Mutating an antibody Fv against a GST C-terminal domain

The binder, an antibody Fv, covers a largely helical surface of a GST C-terminal domain-containing protein from Paracoccaceae, where aromatic and aliphatic side chains lie among charged ones. Every structure here is a computed model, and every change in binding is a prediction rather than a measurement.

Target sequence: MDARINFVLTELEAPLWMAARHSFVLPEDRRHPEIKPWLKDDFRDAGQRFTRLLDGAQFLAGDTFTIADIVAGHTIGWSIVAKFDPSDELKAYLRNLSDRPAWQRARAD

Starting design: VH: DVQLQESGPGLVKPSQSLSLTCTVTGYANTYGYLWNWIRQFPGNELEWMGYIHYTGATEYNPSLKSRISITRDTSKNQFFLQLNPVTTEDTATYYCARLDVITLIFDYWGQGTLVTVSA VL: DIKMTQSPSLMSASPGEKVTMTCSASSSDNFMYWYQQKPRSSPKPWIYLTDKLASGVPARFSGSGSGTSYSLTISSMEAEDAATYYCQQHDEDPETFGAGTKLEIK

Predicted starting complex, target first:
């Protein structure tokens, strides 16, 4: 379980965070927005590894929804809006997470 | 409940800067959301302007990229729009809106504030 | 930019009628999002991920579609459904909205 959370934080989310640093977290004269294409490549590669880790299961822990899925769902959702172009497999995983009644009830508030 | 409220001047002169504040109440957790500005022109056309993420990351509509800045004060649960310079074509109702990154829908909107750009 | 074309721009329906409005995208999308707006109010989330109802949306609403063609359907019109409905996409930068379909009650 913790290995899956660490993978999402280190491999999948880190490219998004690094793009943020070079967009406006760093001082303007320290920004290198030109690295964003490389960060998108890193995200794509990490996404392929995520898909293999999932191995066709509904959730990262197999048949049980856990906090790892919350972290992964957040990361994939953000990548869509940031136009990191996640794979169809990542989008399908996100859609499955949004189908859960518990997610739908929590989001209604 | 989460509430968003826009504030700022309702009248701005051409060539000057438009500055708006969105104040977020009833919610302390910023994880899982993007904070957006969206405007609606007098003909009812909606235009997404940009967002800021809790990490400070922004994305802007390319049509506004040279004029827009979205910033945030995490200590006050506020985020800001600056549009500079403005023309009369920037007259619109400005909304702040929260995007839920799981559902990808703008789930809470402010009431909107009309900004008129006129000499 | 993905251009979103909503049709019709204006329509009317009597109570109990089935209502269908469409949203066409200029290039293929994965999902579509819909908002309801009443006069003097901000838009409200209505349908997300093409076919899922936002909180509080009556079960008479449904969404469908794929690729470039999406629709919002009301199985039986109610007076409270009179509003303008906007579709919206996240597939390409910038996010874009349709021009809206205004739905009136007869």
């Amino acid at each position: 379980m913790d290995a899956r959370i660490n993978f999402v934080l280190t491999e999948l989310e880190a490219p998004l965070w690094m793009a943020a640093r070079h967009s406006f977290v760093l001082p303007e004269d320290r920004r290198h927005p030109e690295i964003k294409p490389w960060l998108k490549d890193d995200f794509r590669d990490a996404g392929q590894r995520f898909t293999r880790l999932l191995d066709g299961a509904q959730f990262l822990a197999g048949d049980t929804f856990t906090i790892a899925d919350i972290v992964a769902g957040h990361t994939i959702g953000w990548s869509i809006v940031a136009k990191f172009d996640p794979s169809d497999e990542l989008k399908a995983y996100l859609r499955n997470l949004s189908d859960r009644p518990a997610w739908q009830r929590a989001r209604a508030d | 409940d989460v509430q968003l409220q826009e504030s700022g001047p309702g009248l701005v002169k051409p060539s000057q800067s438009l500055s708006l504040t969105c104040t977020v109440t009833g919610y302390a957790n910023t994880y899982g959301y993007l904070w957006n500005w969206i405007r609606q022109f007098p003909g009812n056309e909606l235009e997404w302007m940009g967002y800021i993420h809790y990490t400070g990351a922004t994305e802007y509509n390319p049509s506004l990229k040279s004029r827009i800045s979205i910033t945030r004060d995490t200590s006050k649960n506020q985020f800001f729009l600056q549009l500079n310079p403005v023309t009369t074509e920037d007259t619109a109702t400005y909304y702040c809106a929260r995007l839920d990154v799981i559902t990808l829908i703008f789930d809470y909107w402010g009431q909107g504030t009309l900004v008129t750009v006129s000499a | 930019d993905i251009k979103m074309t909503q049709s019709p721009s204006l329509m009317s329906a009597s109570p109990g009628e089935k209502v269908t409005m469409t949203c066409s995208a200029s290039s293929s999308d994965n999902f579509m999002y819909w908002y309801q707006q009443k006069p003097r109010s901000s838009p409200k989330p209505w349908i997300y991920l093409t076919d899922k109802l936002a909180s509080g949306v009556p079960a008479r609403f449904s969404g469908s579609g794929s690729g470039t063609s999406y629709s919002l359907t009301i199985s039986s019109m109610e007076a409270e459904d009179a509003a303008t409905y906007y579709c919206q996409q996240h597939d390409e930068d910038p996010e874009t909205f349709g021009a809206g379909t205004k739905l009136e009650i007869k």

The prefixes H: and L: mark the binder's heavy and light chains, and residues without a prefix belong to the target. Numbering runs sequentially along each chain and follows no antibody scheme. Each design adds one mutation to the incumbent, the best design so far, which at first is the starting design.

1. Problem: H:Leu99, in CDR-H3, only grazes Val81. What does H:Leu99Lys do? Solution: The design is predicted to bind worse, and the incumbent stays. The model cannot place the complex reliably, so the lysine's contacts are unknown. A charge may be hard to accommodate beside a nonpolar valine, or the leucine may help support its own loop.

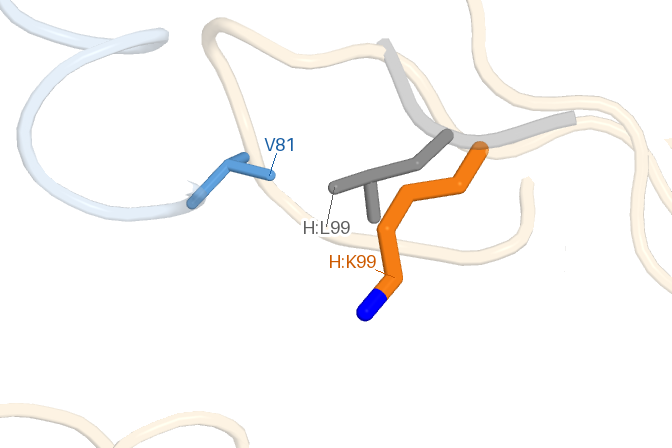
H:Leu99Lys near Val81, with the old side chain in gray, the new one in orange and the target in blue. Dashes in these pictures mark polar contacts in a single prediction; only those that persist from model to model count as bonds in the text.

2. Problem: H:Gly56, in CDR-H2, has no consistent contact with the target. How does H:Gly56Asp fare? Solution: Predicted binding is about the same, and the mutation is not kept. The aspartate brushes Val25, while H:Glu59 meets Phe24 and the backbone of H:Gly32 hydrogen-bonds to Arg107. Extra contacts in a model need not add up to an advantage.

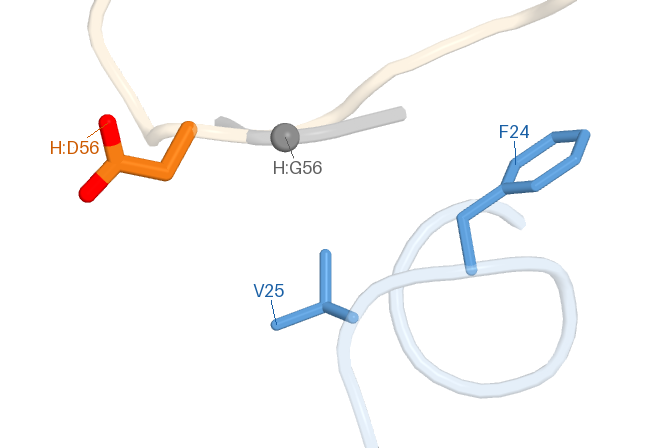
H:Gly56Asp with Phe24 and Val25.

3. Problem: H:Thr55, in CDR-H2, rests against Trp17. What happens when H:Thr55Gly removes the side chain? Solution: Little changes in predicted binding, and the incumbent stands. Glycine hardly reaches Trp17, but H:His53 now lies against that ring. Either the threonine contributes little or its neighbour makes up for it.

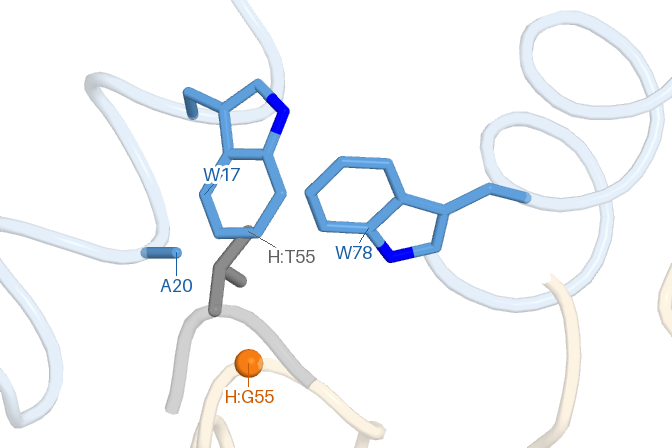
H:Thr55Gly with Trp17, Ala20 and Trp78.

4. Problem: H:Tyr51, in CDR-H2, lies against Val81. What follows from H:Tyr51Asp? Solution: The result is a predicted loss, so the tyrosine stays. No dependable binding arrangement emerges. A short, charged side chain probably cannot replace the ring's cover over Val81, and shielding it from water would be costly.

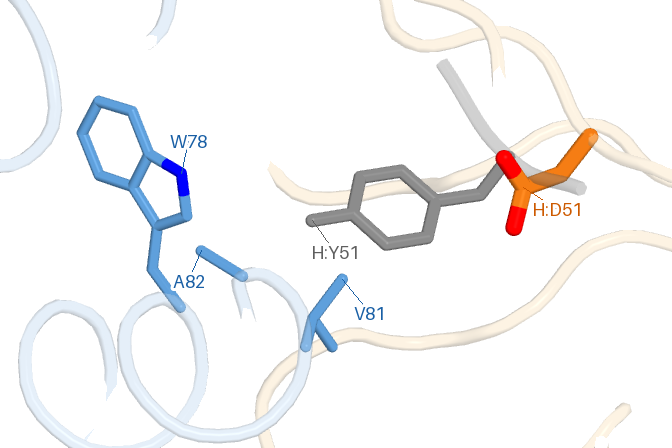
H:Tyr51Asp with Trp78, Val81 and Ala82.

5. Problem: H:Thr55Val swaps a hydroxyl for a methyl group in the residue that touches Trp17. Does that matter? Solution: The design is predicted to bind about as well as the incumbent and is set aside. Valine leans on Trp17 as threonine does. Together with the glycine result, this suggests that a small side chain here makes little difference, whatever its polarity.

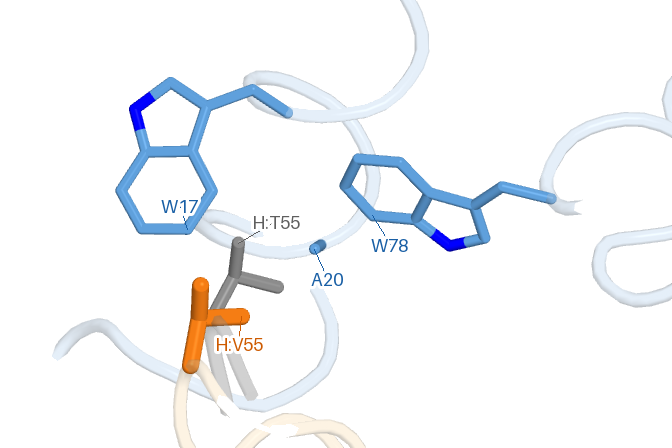
H:Thr55Val with Trp17, Ala20 and Trp78.

6. Problem: H:Thr55Lys puts a long, positive side chain in place of the threonine against Trp17. What is the effect? Solution: This is a predicted gain, and the design becomes the incumbent. Lysine keeps the Trp17 contact and adds a salt bridge to Glu13, while H:Glu59 settles against Phe24. The likely advantage is that its hydrocarbon stem can lie along the ring while its tip reaches a charged partner, which threonine, glycine and valine cannot do.

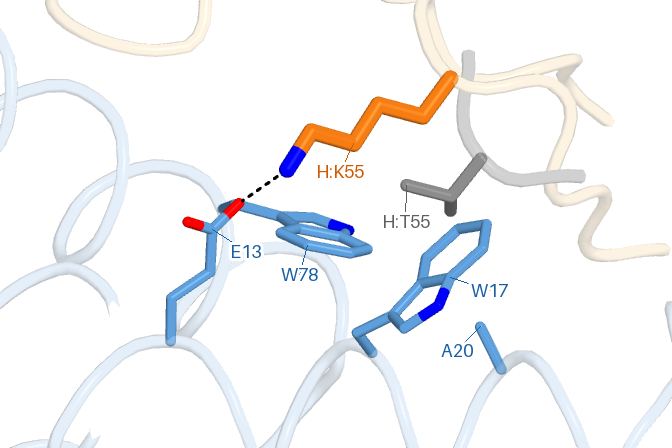
H:Thr55Lys with Glu13, Trp17, Ala20 and Trp78.

7. Problem: In the incumbent, H:Ala57 of CDR-H2 sits lightly against Trp17, Ala20 and Val25. How does H:Ala57Asp compare? Solution: It is predicted to bind worse and is dropped. The model gives no trustworthy placement of the binder. The alanine's neighbours are nonpolar, so a larger, charged group plausibly finds neither room nor a partner.

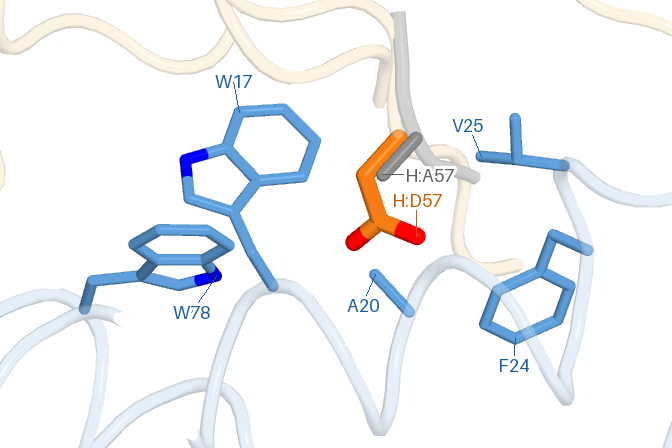
H:Ala57Asp with Trp17, Ala20, Phe24, Val25 and Trp78.

8. Problem: H:Leu104, in CDR-H3, nestles against Gly77 and Ile80. What comes of H:Leu104Phe? Solution: A predicted loss leaves the leucine in place. The geometry of the complex becomes uncertain, so no new contacts can be described. Both residues are hydrophobic, which points to shape: a rigid ring may not fit where leucine approaches the helix at Gly77.

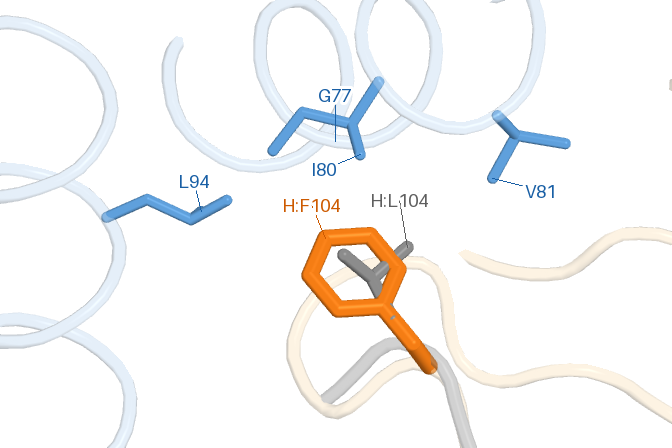
H:Leu104Phe with Gly77, Ile80, Val81 and Leu94.

9. Problem: H:Asp100, in CDR-H3, forms a salt bridge with Arg107. What does H:Asp100Tyr change? Solution: The design is predicted to bind better and takes over as the incumbent. Tyrosine hydrogen-bonds to His74 and lies against His74, Trp103 and Arg107, although H:Tyr33 loses its contact with Arg107. A broad ring with a polar tip seems to offer this aromatic and basic patch more than the salt bridge does.

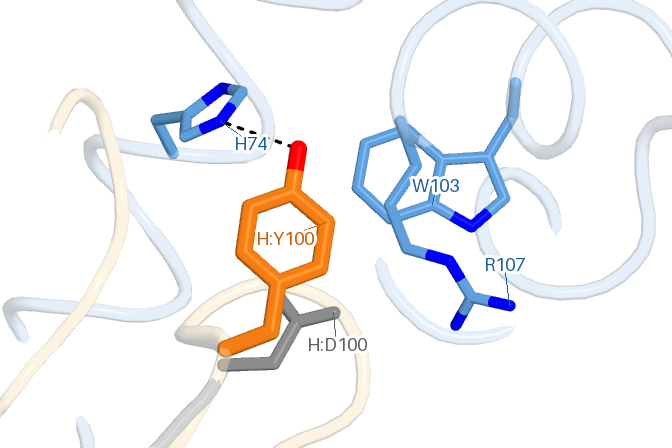
H:Asp100Tyr with His74, Trp103 and Arg107.

10. Problem: H:Tyr100 now touches His74, Trp103 and Arg107, with a hydrogen bond to the histidine. How does H:Tyr100Arg fare? Solution: Binding is predicted to be worse, so tyrosine is retained. Arginine trades those contacts for a hydrogen bond to the Gln104 backbone. H:Tyr31 gains contact with Arg107 and H:Leu34 with Trp78, but H:Ile102 leaves His74, L:Asn30 no longer rests on Lys91, and L:Leu49 loses its backbone bond to Arg95. Size alone appears insufficient, and a positive charge near Arg107 may be unwelcome.

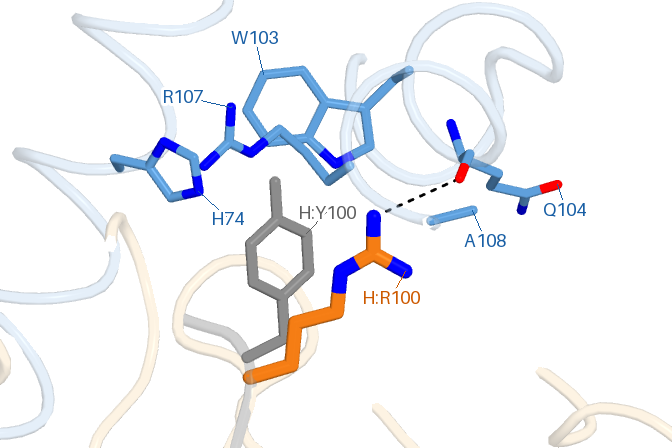
H:Tyr100Arg with His74, Trp103, Gln104, Arg107 and Ala108.

11. Problem: H:Thr58, in CDR-H2, just skims Phe24. Does H:Thr58Val make a difference? Solution: The prediction is essentially unchanged, and threonine stays. Valine makes fuller contact with Phe24, as suits a nonpolar side chain, but that contact apparently contributes little.

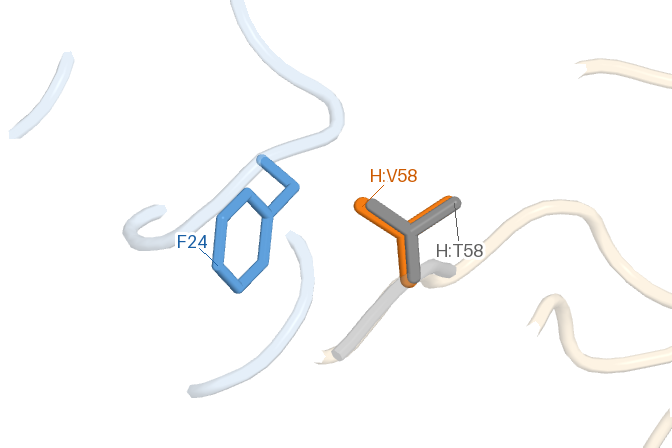
H:Thr58Val with Phe24.

12. Problem: H:Thr58Asp gives the same lightly touching position beside Phe24 a negative charge. What results? Solution: There is neither a predicted gain nor a loss, and the incumbent holds. Aspartate also rests on Phe24; elsewhere, H:Lys55 meets Trp78 and H:Leu104 slips off Gly77. Since polar, nonpolar and charged residues fare alike, the position is probably exposed enough to tolerate all three.

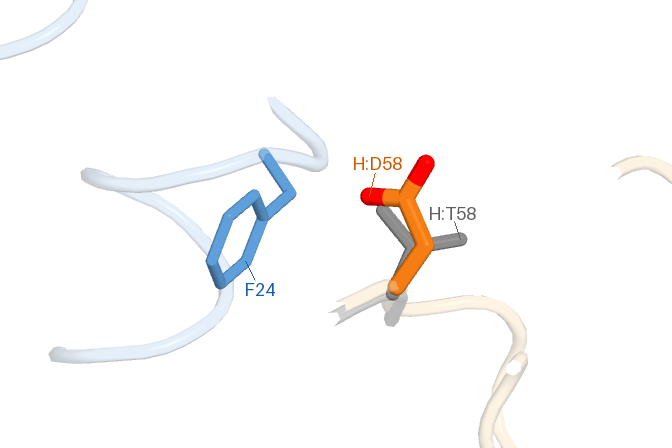
H:Thr58Asp with Phe24.

13. Problem: H:Leu34, in CDR-H1, presses against Val81. What is the outcome of H:Leu34Tyr? Solution: The design is predicted to bind worse and is discarded. Tyrosine still contacts Val81, and H:Ala57 picks up Phe24, so the contacts do not explain the loss. Crowding by the larger ring is one possibility.

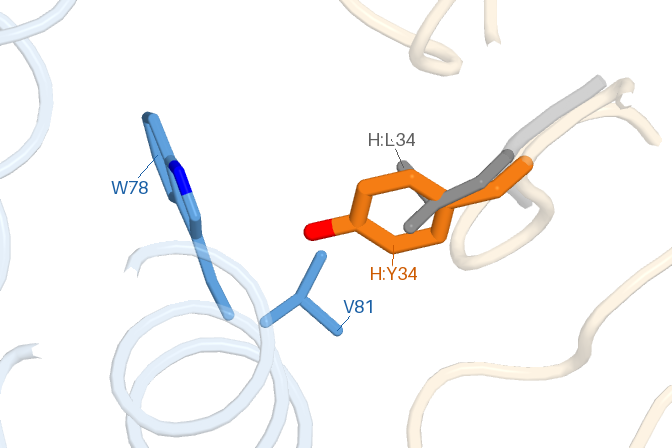
H:Leu34Tyr with Trp78 and Val81.

14. Problem: L:Phe31, in CDR-L1, lies against Lys91 and Arg95. What does L:Phe31Val do? Solution: It brings a predicted loss, and phenylalanine stays. Valine only brushes Arg95, and L:Asn30 loses both its hydrogen bond and its close contact with Lys91. H:Tyr51 gains a hydrogen bond to Trp78 and H:Ala57 a contact with it, without making up the difference. An aromatic face probably suits these long, basic side chains, which valine is too short to cover.

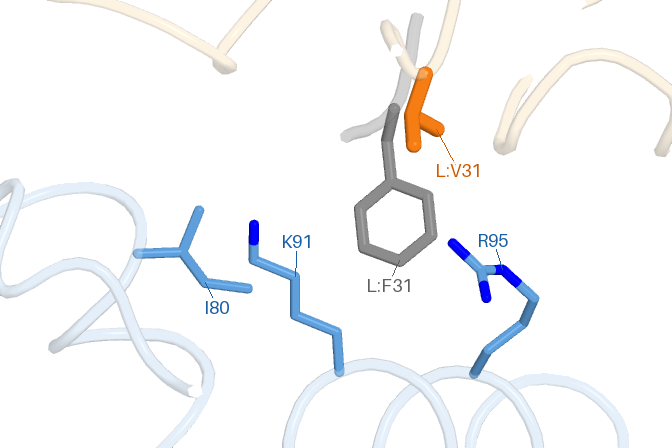
L:Phe31Val with Ile80, Lys91 and Arg95.

15. Problem: H:Tyr54, in CDR-H2, makes only glancing contact with Glu13. How does H:Tyr54Asn compare? Solution: The mutant is predicted to bind worse and is not carried forward. Asparagine has no lasting contact with the target. Losing so faint a contact hardly accounts for the result; the ring may also help shape the loop that carries H:Lys55.

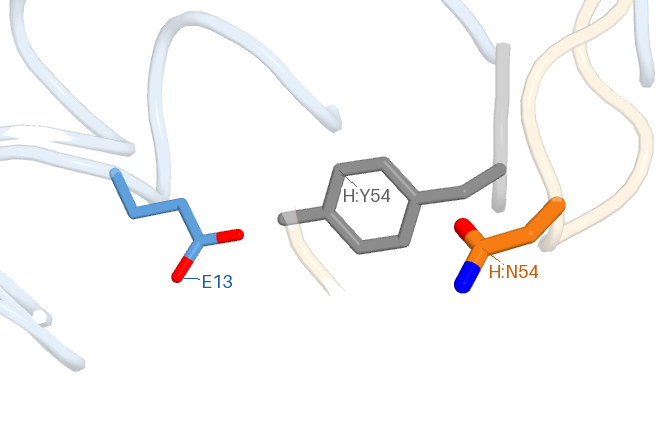
H:Tyr54Asn with Glu13.

16. Problem: L:Asp93, in CDR-L3, sits against Lys83 in a target loop. What follows from L:Asp93Tyr? Solution: Predicted binding stays level, so aspartate remains. Tyrosine keeps the Lys83 contact and hydrogen-bonds to the Val81 backbone, while H:Leu104 loses touch with Gly77. The new bond may simply offset that loss and the removal of a negative charge near the lysine.

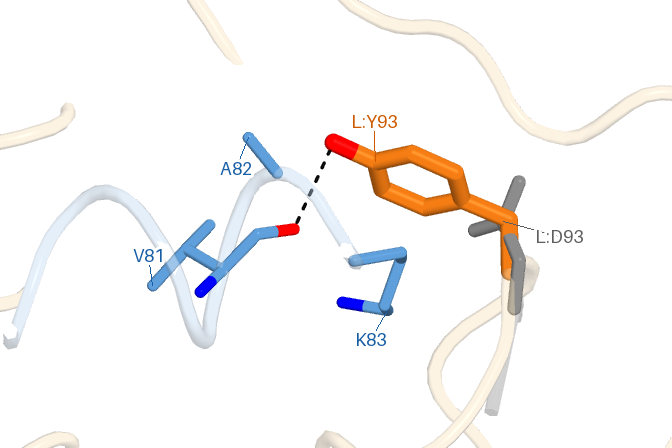
L:Asp93Tyr with Val81, Ala82 and Lys83.

17. Problem: H:Thr103, in CDR-H3, is in faint contact with Arg107. What is the effect of H:Thr103Ile? Solution: The outcome is a predicted loss, and the incumbent is kept. Isoleucine rests on Ser98 instead. The contacts give no clear cause, though a larger nonpolar group may be a poor match for these polar neighbours.

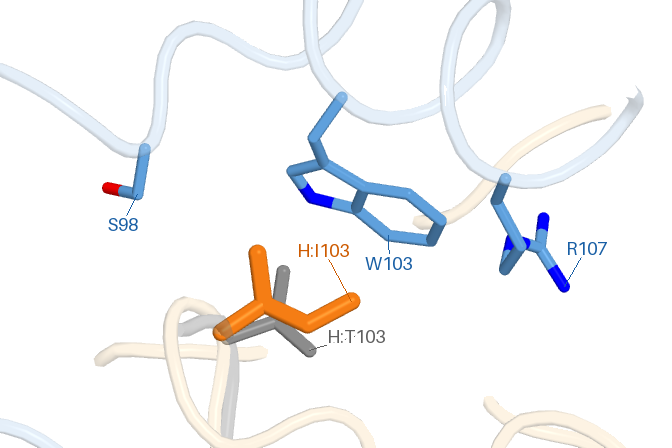
H:Thr103Ile with Ser98, Trp103 and Arg107.

18. Problem: H:Val101, in CDR-H3, touches His74, Gly77 and Trp78. What happens with H:Val101Leu? Solution: The design is predicted to bind far better and becomes the incumbent. Leucine stays against His74 and Trp78 but no longer meets Gly77. H:Tyr51 gains a hydrogen bond to Trp78, and H:Ala57 closes onto Trp17 and Trp78. Leucine's longer reach may fit the two rings better and let CDR-H2 settle. Similar Trp78 contacts accompany the predicted loss in design 14, however, so they alone do not explain the size of the gain.

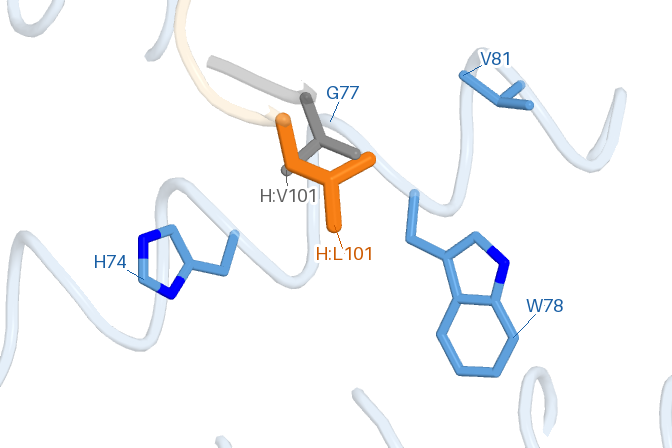
H:Val101Leu with His74, Gly77, Trp78 and Val81.

The best design overall carries H:Thr55Lys, H:Asp100Tyr and H:Val101Leu. It is predicted to bind far better than the starting design, and its interface is modelled with confidence.

Final design: VH: DVQLQESGPGLVKPSQSLSLTCTVTGYANTYGYLWNWIRQFPGNELEWMGYIHYKGATEYNPSLKSRISITRDTSKNQFFLQLNPVTTEDTATYYCARLYLITLIFDYWGQGTLVTVSA VL: DIKMTQSPSLMSASPGEKVTMTCSASSSDNFMYWYQQKPRSSPKPWIYLTDKLASGVPARFSGSGSGTSYSLTISSMEAEDAATYYCQQHDEDPETFGAGTKLEIK

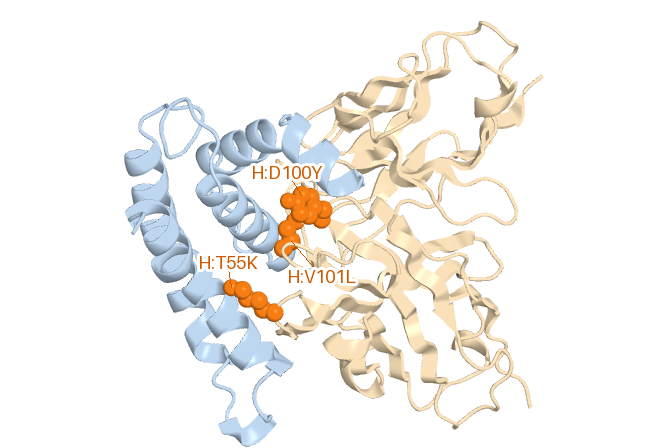
The whole final complex, with the target in pale blue, the binder in pale orange and the side chains that differ from the start as orange spheres.

What does this target want from a binder? The predictions favor close-fitting hydrophobic and aromatic side chains along the helix from Gly73 to Val81. CDR-H3 supplies leucine at H:101 against His74 and Trp78, tyrosine at H:100 against His74 and Arg107, and leucine at H:104 over Gly77 and Ile80. H:Ile102, which is never mutated, reaches from Gly73 to Trp103. H:Leu34 and H:Tyr51 cover Val81, and a small alanine at H:57 fits against Trp17 and Trp78.

Around this core, the predictions favor lysine at H:55 to span Trp17 and Glu13, and an aromatic ring at L:31 beside Lys91. The modelled interface also pairs L:Asp51 with Arg95, L:Lys52 with Asp99, L:Asp93 and L:Glu95 with Lys83, and H:Asp107 with Arg107. Of these pairs only the one at L:93 is probed, and tyrosine does about as well there. H:56 and H:58 likewise accept the replacements tried without a predicted benefit.

The predictions disfavor charges beside the nonpolar patches, as with lysine at H:99 and aspartate at H:51 or H:57, and aromatic rings in place of the leucines at H:34 and H:104. They also count against arginine at H:100, isoleucine at H:103, and exchanging the rings at H:54 and L:31 for smaller side chains.